An arginine stands out from a helix of adenylate kinase from Spirochaetota, with a phenylalanine beside it and a lysine one turn away. This enzyme is our target, and we approach it with a 94-residue minibinder. Every structure and binding outcome here is computed, and none is measured.

The target sequence is MNLIFLGPPGAGKGTVADLAKDVLGIPHISSGQLFREQIKIGSPLGKRVEATLKAGNLVDDETTIEFVRERLSRDDVARGYILDGFPRTIAQAEAMCVFSKPEAVINFSLTEEEILRRLEGRRVAPTTGRTYHILYNPPKVEGLDDETGETLIQRPDDKKEAILNRLEVYTRETRPLINHYREKNLLVPLDASPSPQEVLNQLLHLLKEKGIH

The starting binder is SEKEEFRRILRLLLEFMRKFYEKNGRLEEYEAFVKEEFELFSKTGNYKLLLENVFDTFEAEFPDEANFLMSEIFDGDEFSNEEIKEIFEDVFLR

That arginine is the target's Arg36. At the outset, the binder's first helix runs from there past target Ile39 and Lys40 to Leu58. Its third helix faces target Val124, Arg155 and Arg166, and the following loop reaches back to Phe35 and Arg36. We compare each mutant with the running best, beginning with this design.

Suppose I claim that E52I makes a better binder. Do you agree? You should disagree, as it is predicted to bind worse. Glu52, in the binder's third helix, forms a salt bridge with target Arg155. With isoleucine there, the binder cannot be placed reliably on the target. An acid probably suits this arginine-rich area better than a hydrocarbon does, and Glu52 stays.

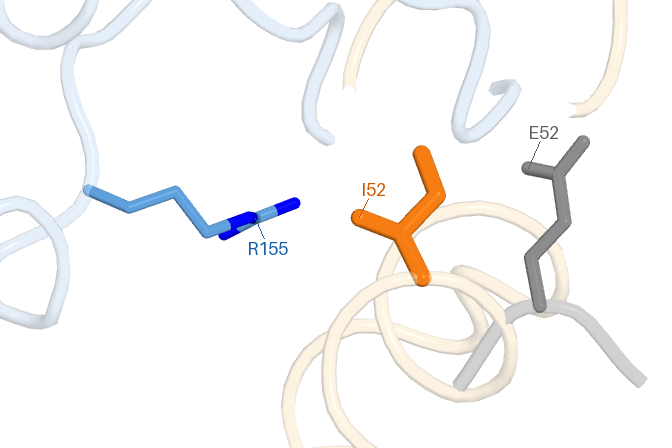
E52I is shown near target Arg155, with the old side chain gray, the new one orange and target residues blue. Only one of the repeated predictions is pictured each time, with dashes for its possible hydrogen bonds; the text counts only contacts that most of the models share.

Does K19Y/D64W/E72H weaken binding? Yes, it is predicted to. In the starting binder, Lys19 on the first helix rests against target Gly56. In the loop, Asp64 pairs with target Arg172 while lying near the like-charged Glu173, and Glu72 hydrogen-bonds to target Ser31 and the Gly32 backbone. Replacing these charges with rings leaves no dependable docked structure, and we cannot blame any one swap. The starting design stands.

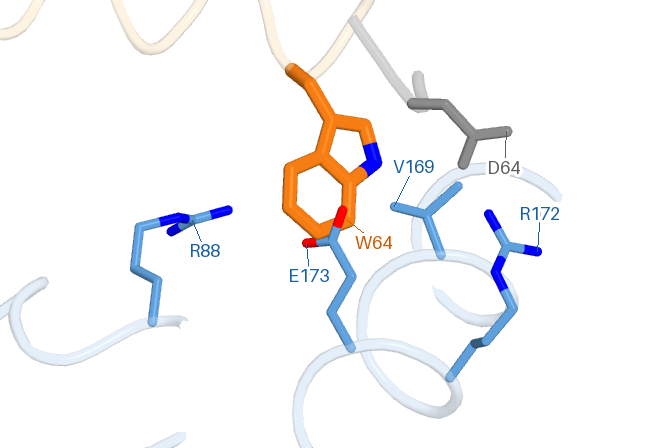
D64W is laid onto the earlier pose, beside target Arg88, Val169, Arg172 and Glu173.

Should F6D be avoided? No, it boosts predicted binding. Phe6, in the binder's first helix, lies against target Lys40, whereas aspartate forms salt bridges with both Lys40 and Arg36. Matching these positive charges is the likely benefit. Other contacts adjust too, with binder Glu59 gaining a salt bridge to target Arg166. We carry F6D forward.

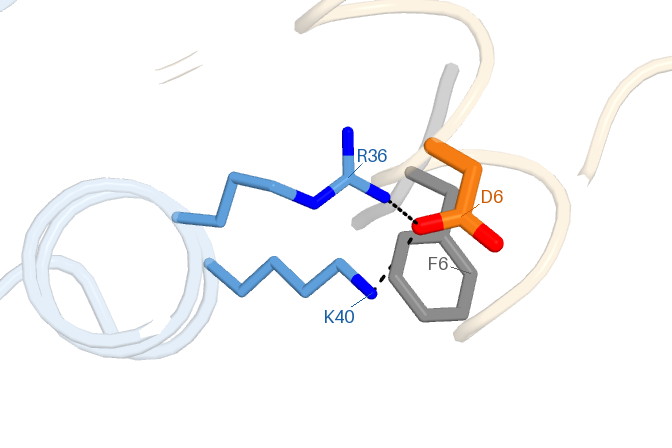
F6D is shown with target Arg36 and Lys40.

Can you tell me whether K19R binds less or more avidly than the running best? About equally avidly, by prediction. Either side chain reaches from the first helix to target Gly56, so both charge and contact are preserved. Binder Glu72 loses its hydrogen bond to target Ser31 at no apparent cost. We keep Lys19.

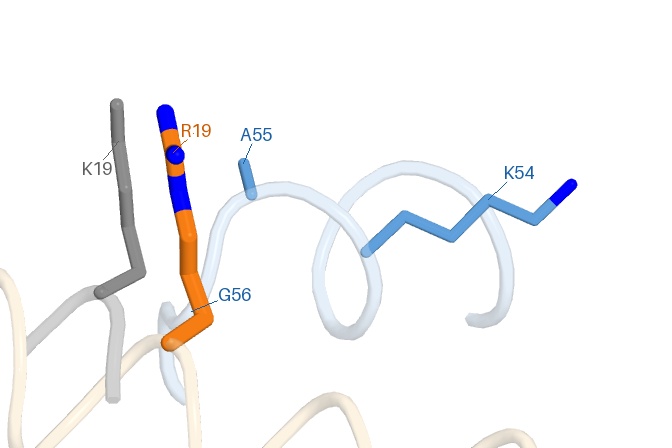
K19R is shown with target Lys54, Ala55 and Gly56.

Tell me, does R8V compromise binding? No, modelled binding is intact. Arg8, in the binder's first helix, forms a salt bridge with target Glu50 and a hydrogen bond to the Ile39 backbone, while the short valine only grazes them. Perhaps those polar bonds barely repay the cost of shedding water. With no gain, the swap is left behind.

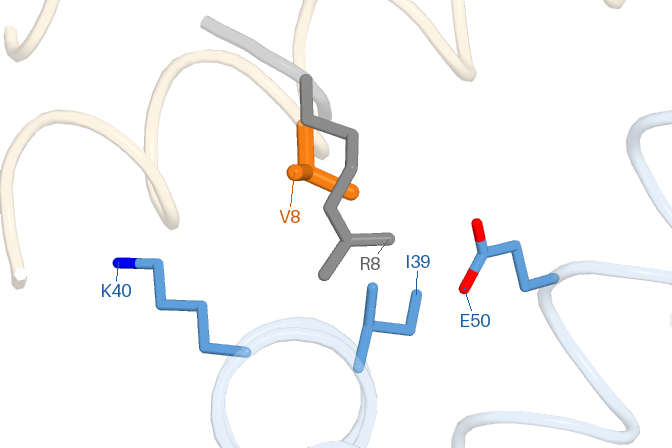
R8V is shown with target Ile39, Lys40 and Glu50.

Would the E5H mutant outcompete the running best? Plausibly not, since the predictions look evenly matched. Glu5, in the binder's first helix, leans on target Lys40 without forming a salt bridge, and histidine does the same. The bridge from binder Glu59 to target Arg166 disappears with little net effect. The running best is unchanged.

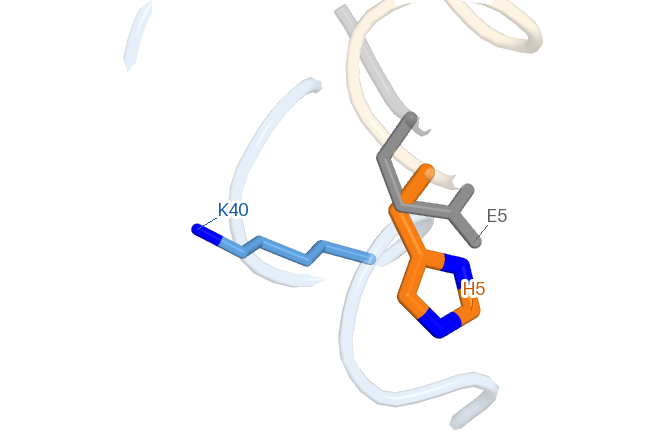
E5H is shown with target Lys40.

Say I claim that I9E improves on the running best. Agree or disagree? Disagree, for its predicted binding is worse. Ile9, in the binder's first helix, nestles against target Arg36, Ile39 and Lys40. Glutamate still touches the basic residues, but bridges neither and loses Ile39. Binder Asp6 and Glu78 also lose their salt bridges to Arg36. This position seems to need nonpolar packing, which even arginine and lysine can offer along their stems. Ile9 stays.

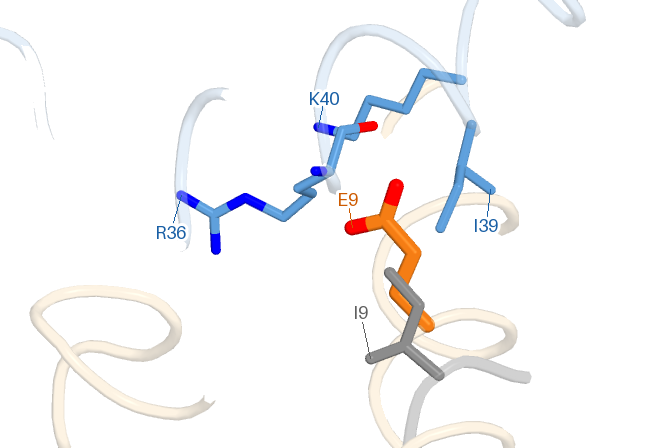
I9E is shown with target Arg36, Ile39 and Lys40.

Does A66N weaken binding? No, it is predicted to strengthen it. Ala66, in the binder's loop, has no lasting contact, and asparagine only brushes target Val59, Asp60 and Arg88. The binder shifts, however. Its Lys19 and Lys23 now hydrogen-bond to the backbones of target Lys54 and Ala55, and its Phe20 meets target Leu58 as its Glu65 leaves. The gain may come from this repositioning, since the asparagine's own contacts explain little. A66N joins F6D in the running best.

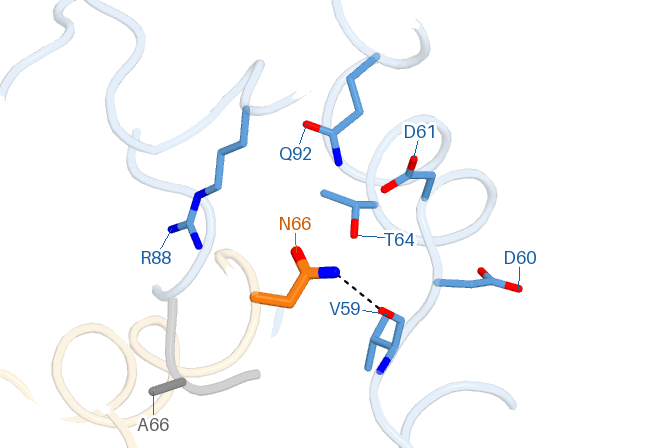
A66N is shown with the old binder laid onto the new pose, near target Val59, Asp60, Asp61 and Arg88.

Should we avoid N46K? Not necessarily, as it is predicted to be neutral. Asn46, just before the binder's third helix, touches target Pro126 and hydrogen-bonds to its backbone, while lysine finds no steady partner. As the pose shifts, binder Glu52 loses its bridge to target Arg155 and binder Glu72 gains one to target Arg88. The changes may offset each other, and we keep Asn46.

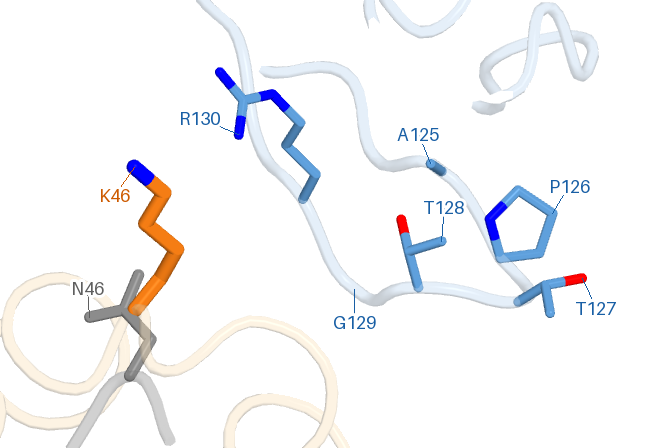
N46K is shown beside the target stretch from Ala125 to Arg130.

Would you say N66F binds less or more avidly than the running best? Less avidly, in the prediction. Phenylalanine gives up the loop asparagine's light contacts and makes no stable ones. Further along, binder Ile73 loses its packing against target Gly32 and Arg36, together with its backbone hydrogen bond to Arg36. A bulky ring here may disturb the way the loop sits, so Asn66 remains.

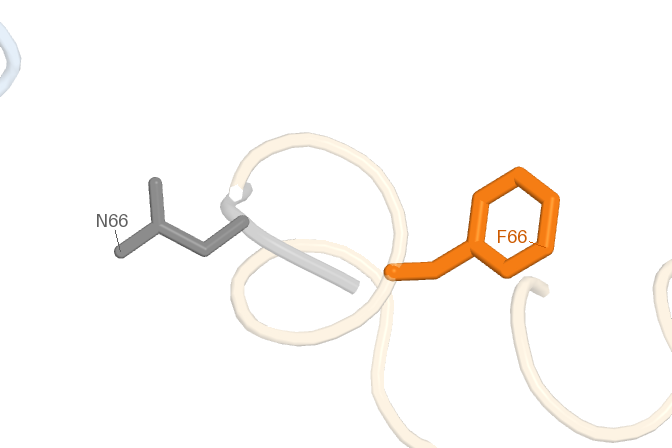
N66F is shown with the old binder laid onto the new pose and no target residue close enough to draw.

Can you tell me if E2K/D56Y/E65F compromises binding? Yes, predicted binding suffers. In the binder's first helix, Lys2 forfeits the salt bridge that Glu2 makes with target Lys40. In the third, Tyr56 trades aspartate's bridge to target Arg155 for hydrogen bonds to Arg122 and Arg166. In the loop, Phe65 reaches target Leu58, where glutamate has no settled contact. The lost charge pairs may outweigh these additions, but the swaps are not tested separately, and none is kept.

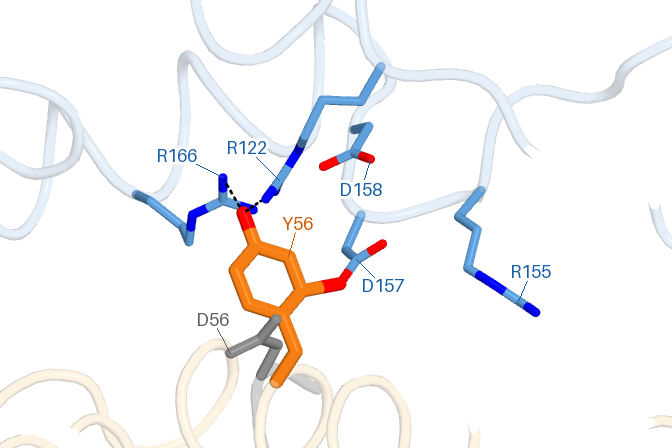
D56Y is shown with target Arg122, Arg155, Asp157, Asp158 and Arg166.

Would A60M outcompete the running best for the target? Probably not, as their computed binding is about the same. Ala60, in the binder's third helix, makes no regular contact, and the longer methionine reaches target Ala162. Touching such a small side chain apparently adds little, and we retain alanine.

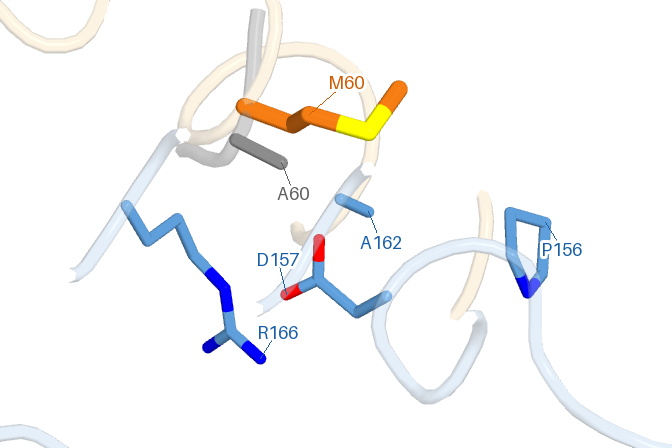
A60M is shown with target Pro156, Asp157, Ala162 and Arg166.

I put it to you that D6F makes a better binder. Do you agree? You should not, because it is expected to bind worse. Restoring phenylalanine to the first helix replaces the salt bridges to target Arg36 and Lys40 with glancing contact, and binder Phe74 also comes away from Arg36. This supports charge pairing as the role of binder Asp6, which we keep.

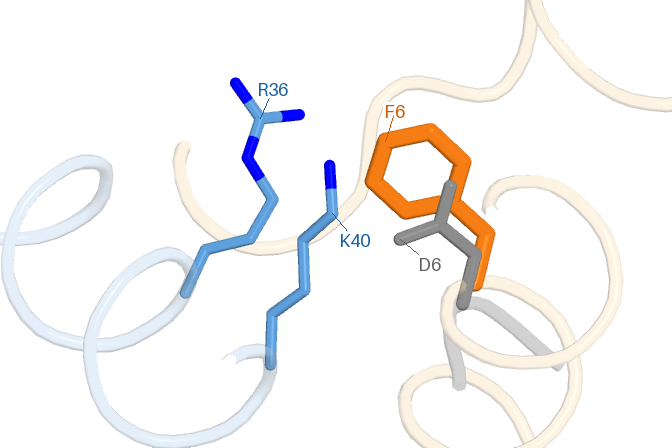
D6F is shown with target Arg36 and Lys40.

Does F16M/F20D/L40P weaken binding? Yes, and the predicted loss is large. In the binder's first helix, Met16 keeps phenylalanine's contacts with target Leu53, Gly56 and Leu58 but loses Asn57. Binder Asp20 gives up the ring's packing against target Leu58 and just skims Gly56. Position 40, in the binder's second helix, has no steady target contact before or after, but proline tends to break helices. Poorer hydrophobic packing, a disturbed fold or both could be responsible. We discard the mutant.

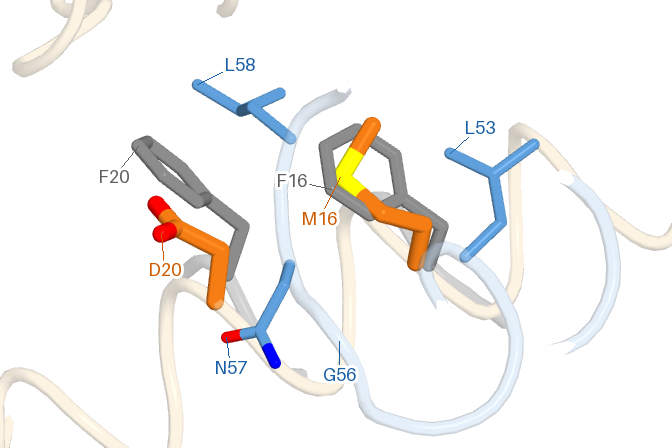
F16M and F20D are shown with target Leu53, Gly56, Asn57 and Leu58.

Should L49Y/D64A/F68V be avoided? No, it improves modelled binding. In the binder's third helix, Tyr49 keeps leucine's contacts with target Val124 and Arg155, adds Gln154 and hydrogen-bonds to the Arg155 backbone. In the loop, Ala64 lightly touches target Glu173, where aspartate has no steady partner, and Val68 settles against target Phe35, whereas phenylalanine only grazes Arg88. Binder Glu52 gains a bridge to target Arg122, and binder Asn46 moves from target Pro126 to Ile153. Tyrosine's ability both to pack and to hydrogen-bond may help, but we cannot divide the credit. All three swaps go forward.

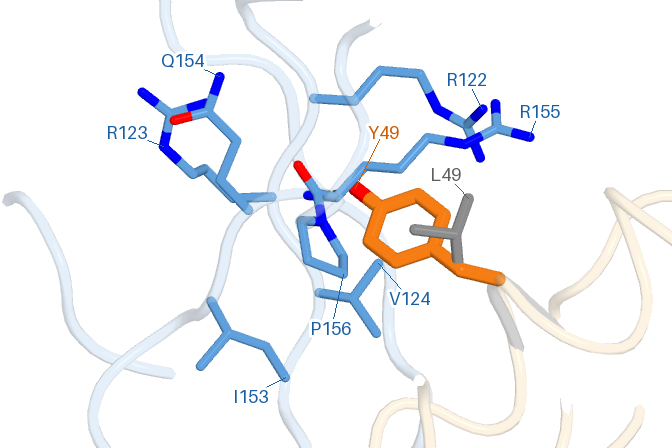
L49Y is shown with the old binder laid onto the new pose, near target Arg122, Val124, Gln154 and Arg155.

Does the F74E mutant bind less or more avidly than the running best? Far less avidly, by prediction. Phe74, in the binder's loop, lies against target Arg36. Glutamate might seem a natural partner for arginine, yet it finds no stable contact. The pose shifts, and binder Tyr49 loses its contact with target Gln154 and its hydrogen bond to the Arg155 backbone. The ring probably helps seat the binder in a way that charge cannot replace, and Phe74 stays.

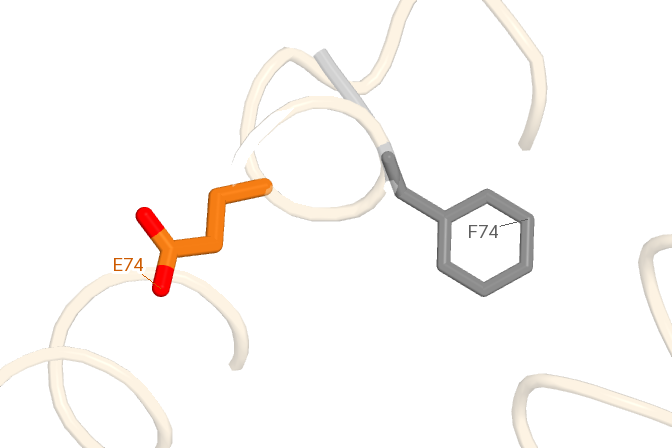
F74E is shown with the old binder laid onto the new pose and no target residue near enough to draw.

The best design overall is therefore F6D/L49Y/D64A/A66N/F68V. It has a confidently modelled interface and is predicted to bind far better than the start.

Its sequence is SEKEEDRRILRLLLEFMRKFYEKNGRLEEYEAFVKEEFELFSKTGNYKYLLENVFDTFEAEFPAENNVLMSEIFDGDEFSNEEIKEIFEDVFLR

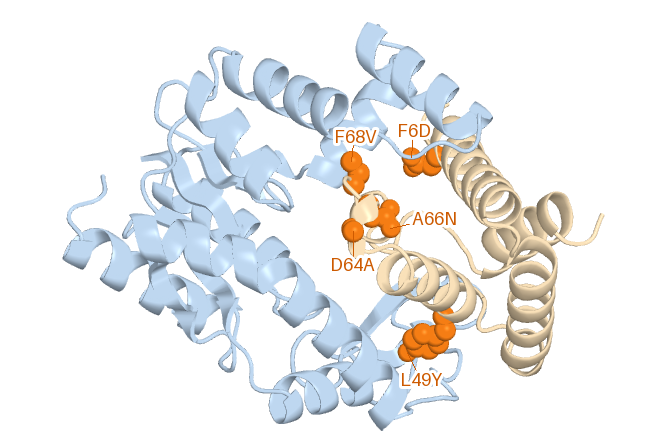
The final complex shows the target in pale blue, the binder in pale orange and the side chains that differ from the start as orange spheres.

What, then, does this target want? Around its Arg36 and Lys40, the predictions favor well-placed acids beside nonpolar packing. The binder's Asp6 is the clearest case for charge, with Glu2 and Glu78 also forming salt bridges, while positions 9 and 74 do better with isoleucine and phenylalanine than with glutamate. Along target Leu53 to Leu58, the favored binder lays down Leu12, Phe16 and Phe20, with Lys19 and Lys23 bonding to the target backbone. Near target Arg122 and Arg155, it offers an acid at 52 and tyrosine at 49. Its loop carries the small, polar Asn66, with Val68 and Ile73 against target Phe35, although Tyr49, Ala64 and Val68 are supported only as a set.

The predictions tolerate the single swaps tried at binder positions 5, 8, 19, 46 and 60. They argue against phenylalanine at 6 or 66, isoleucine at 52, and removing the rings at 16 and 20 while putting proline in the second helix. They also warn against trading the hydrophobic side chain at 9 or 74 for an acid simply because a positive charge lies nearby.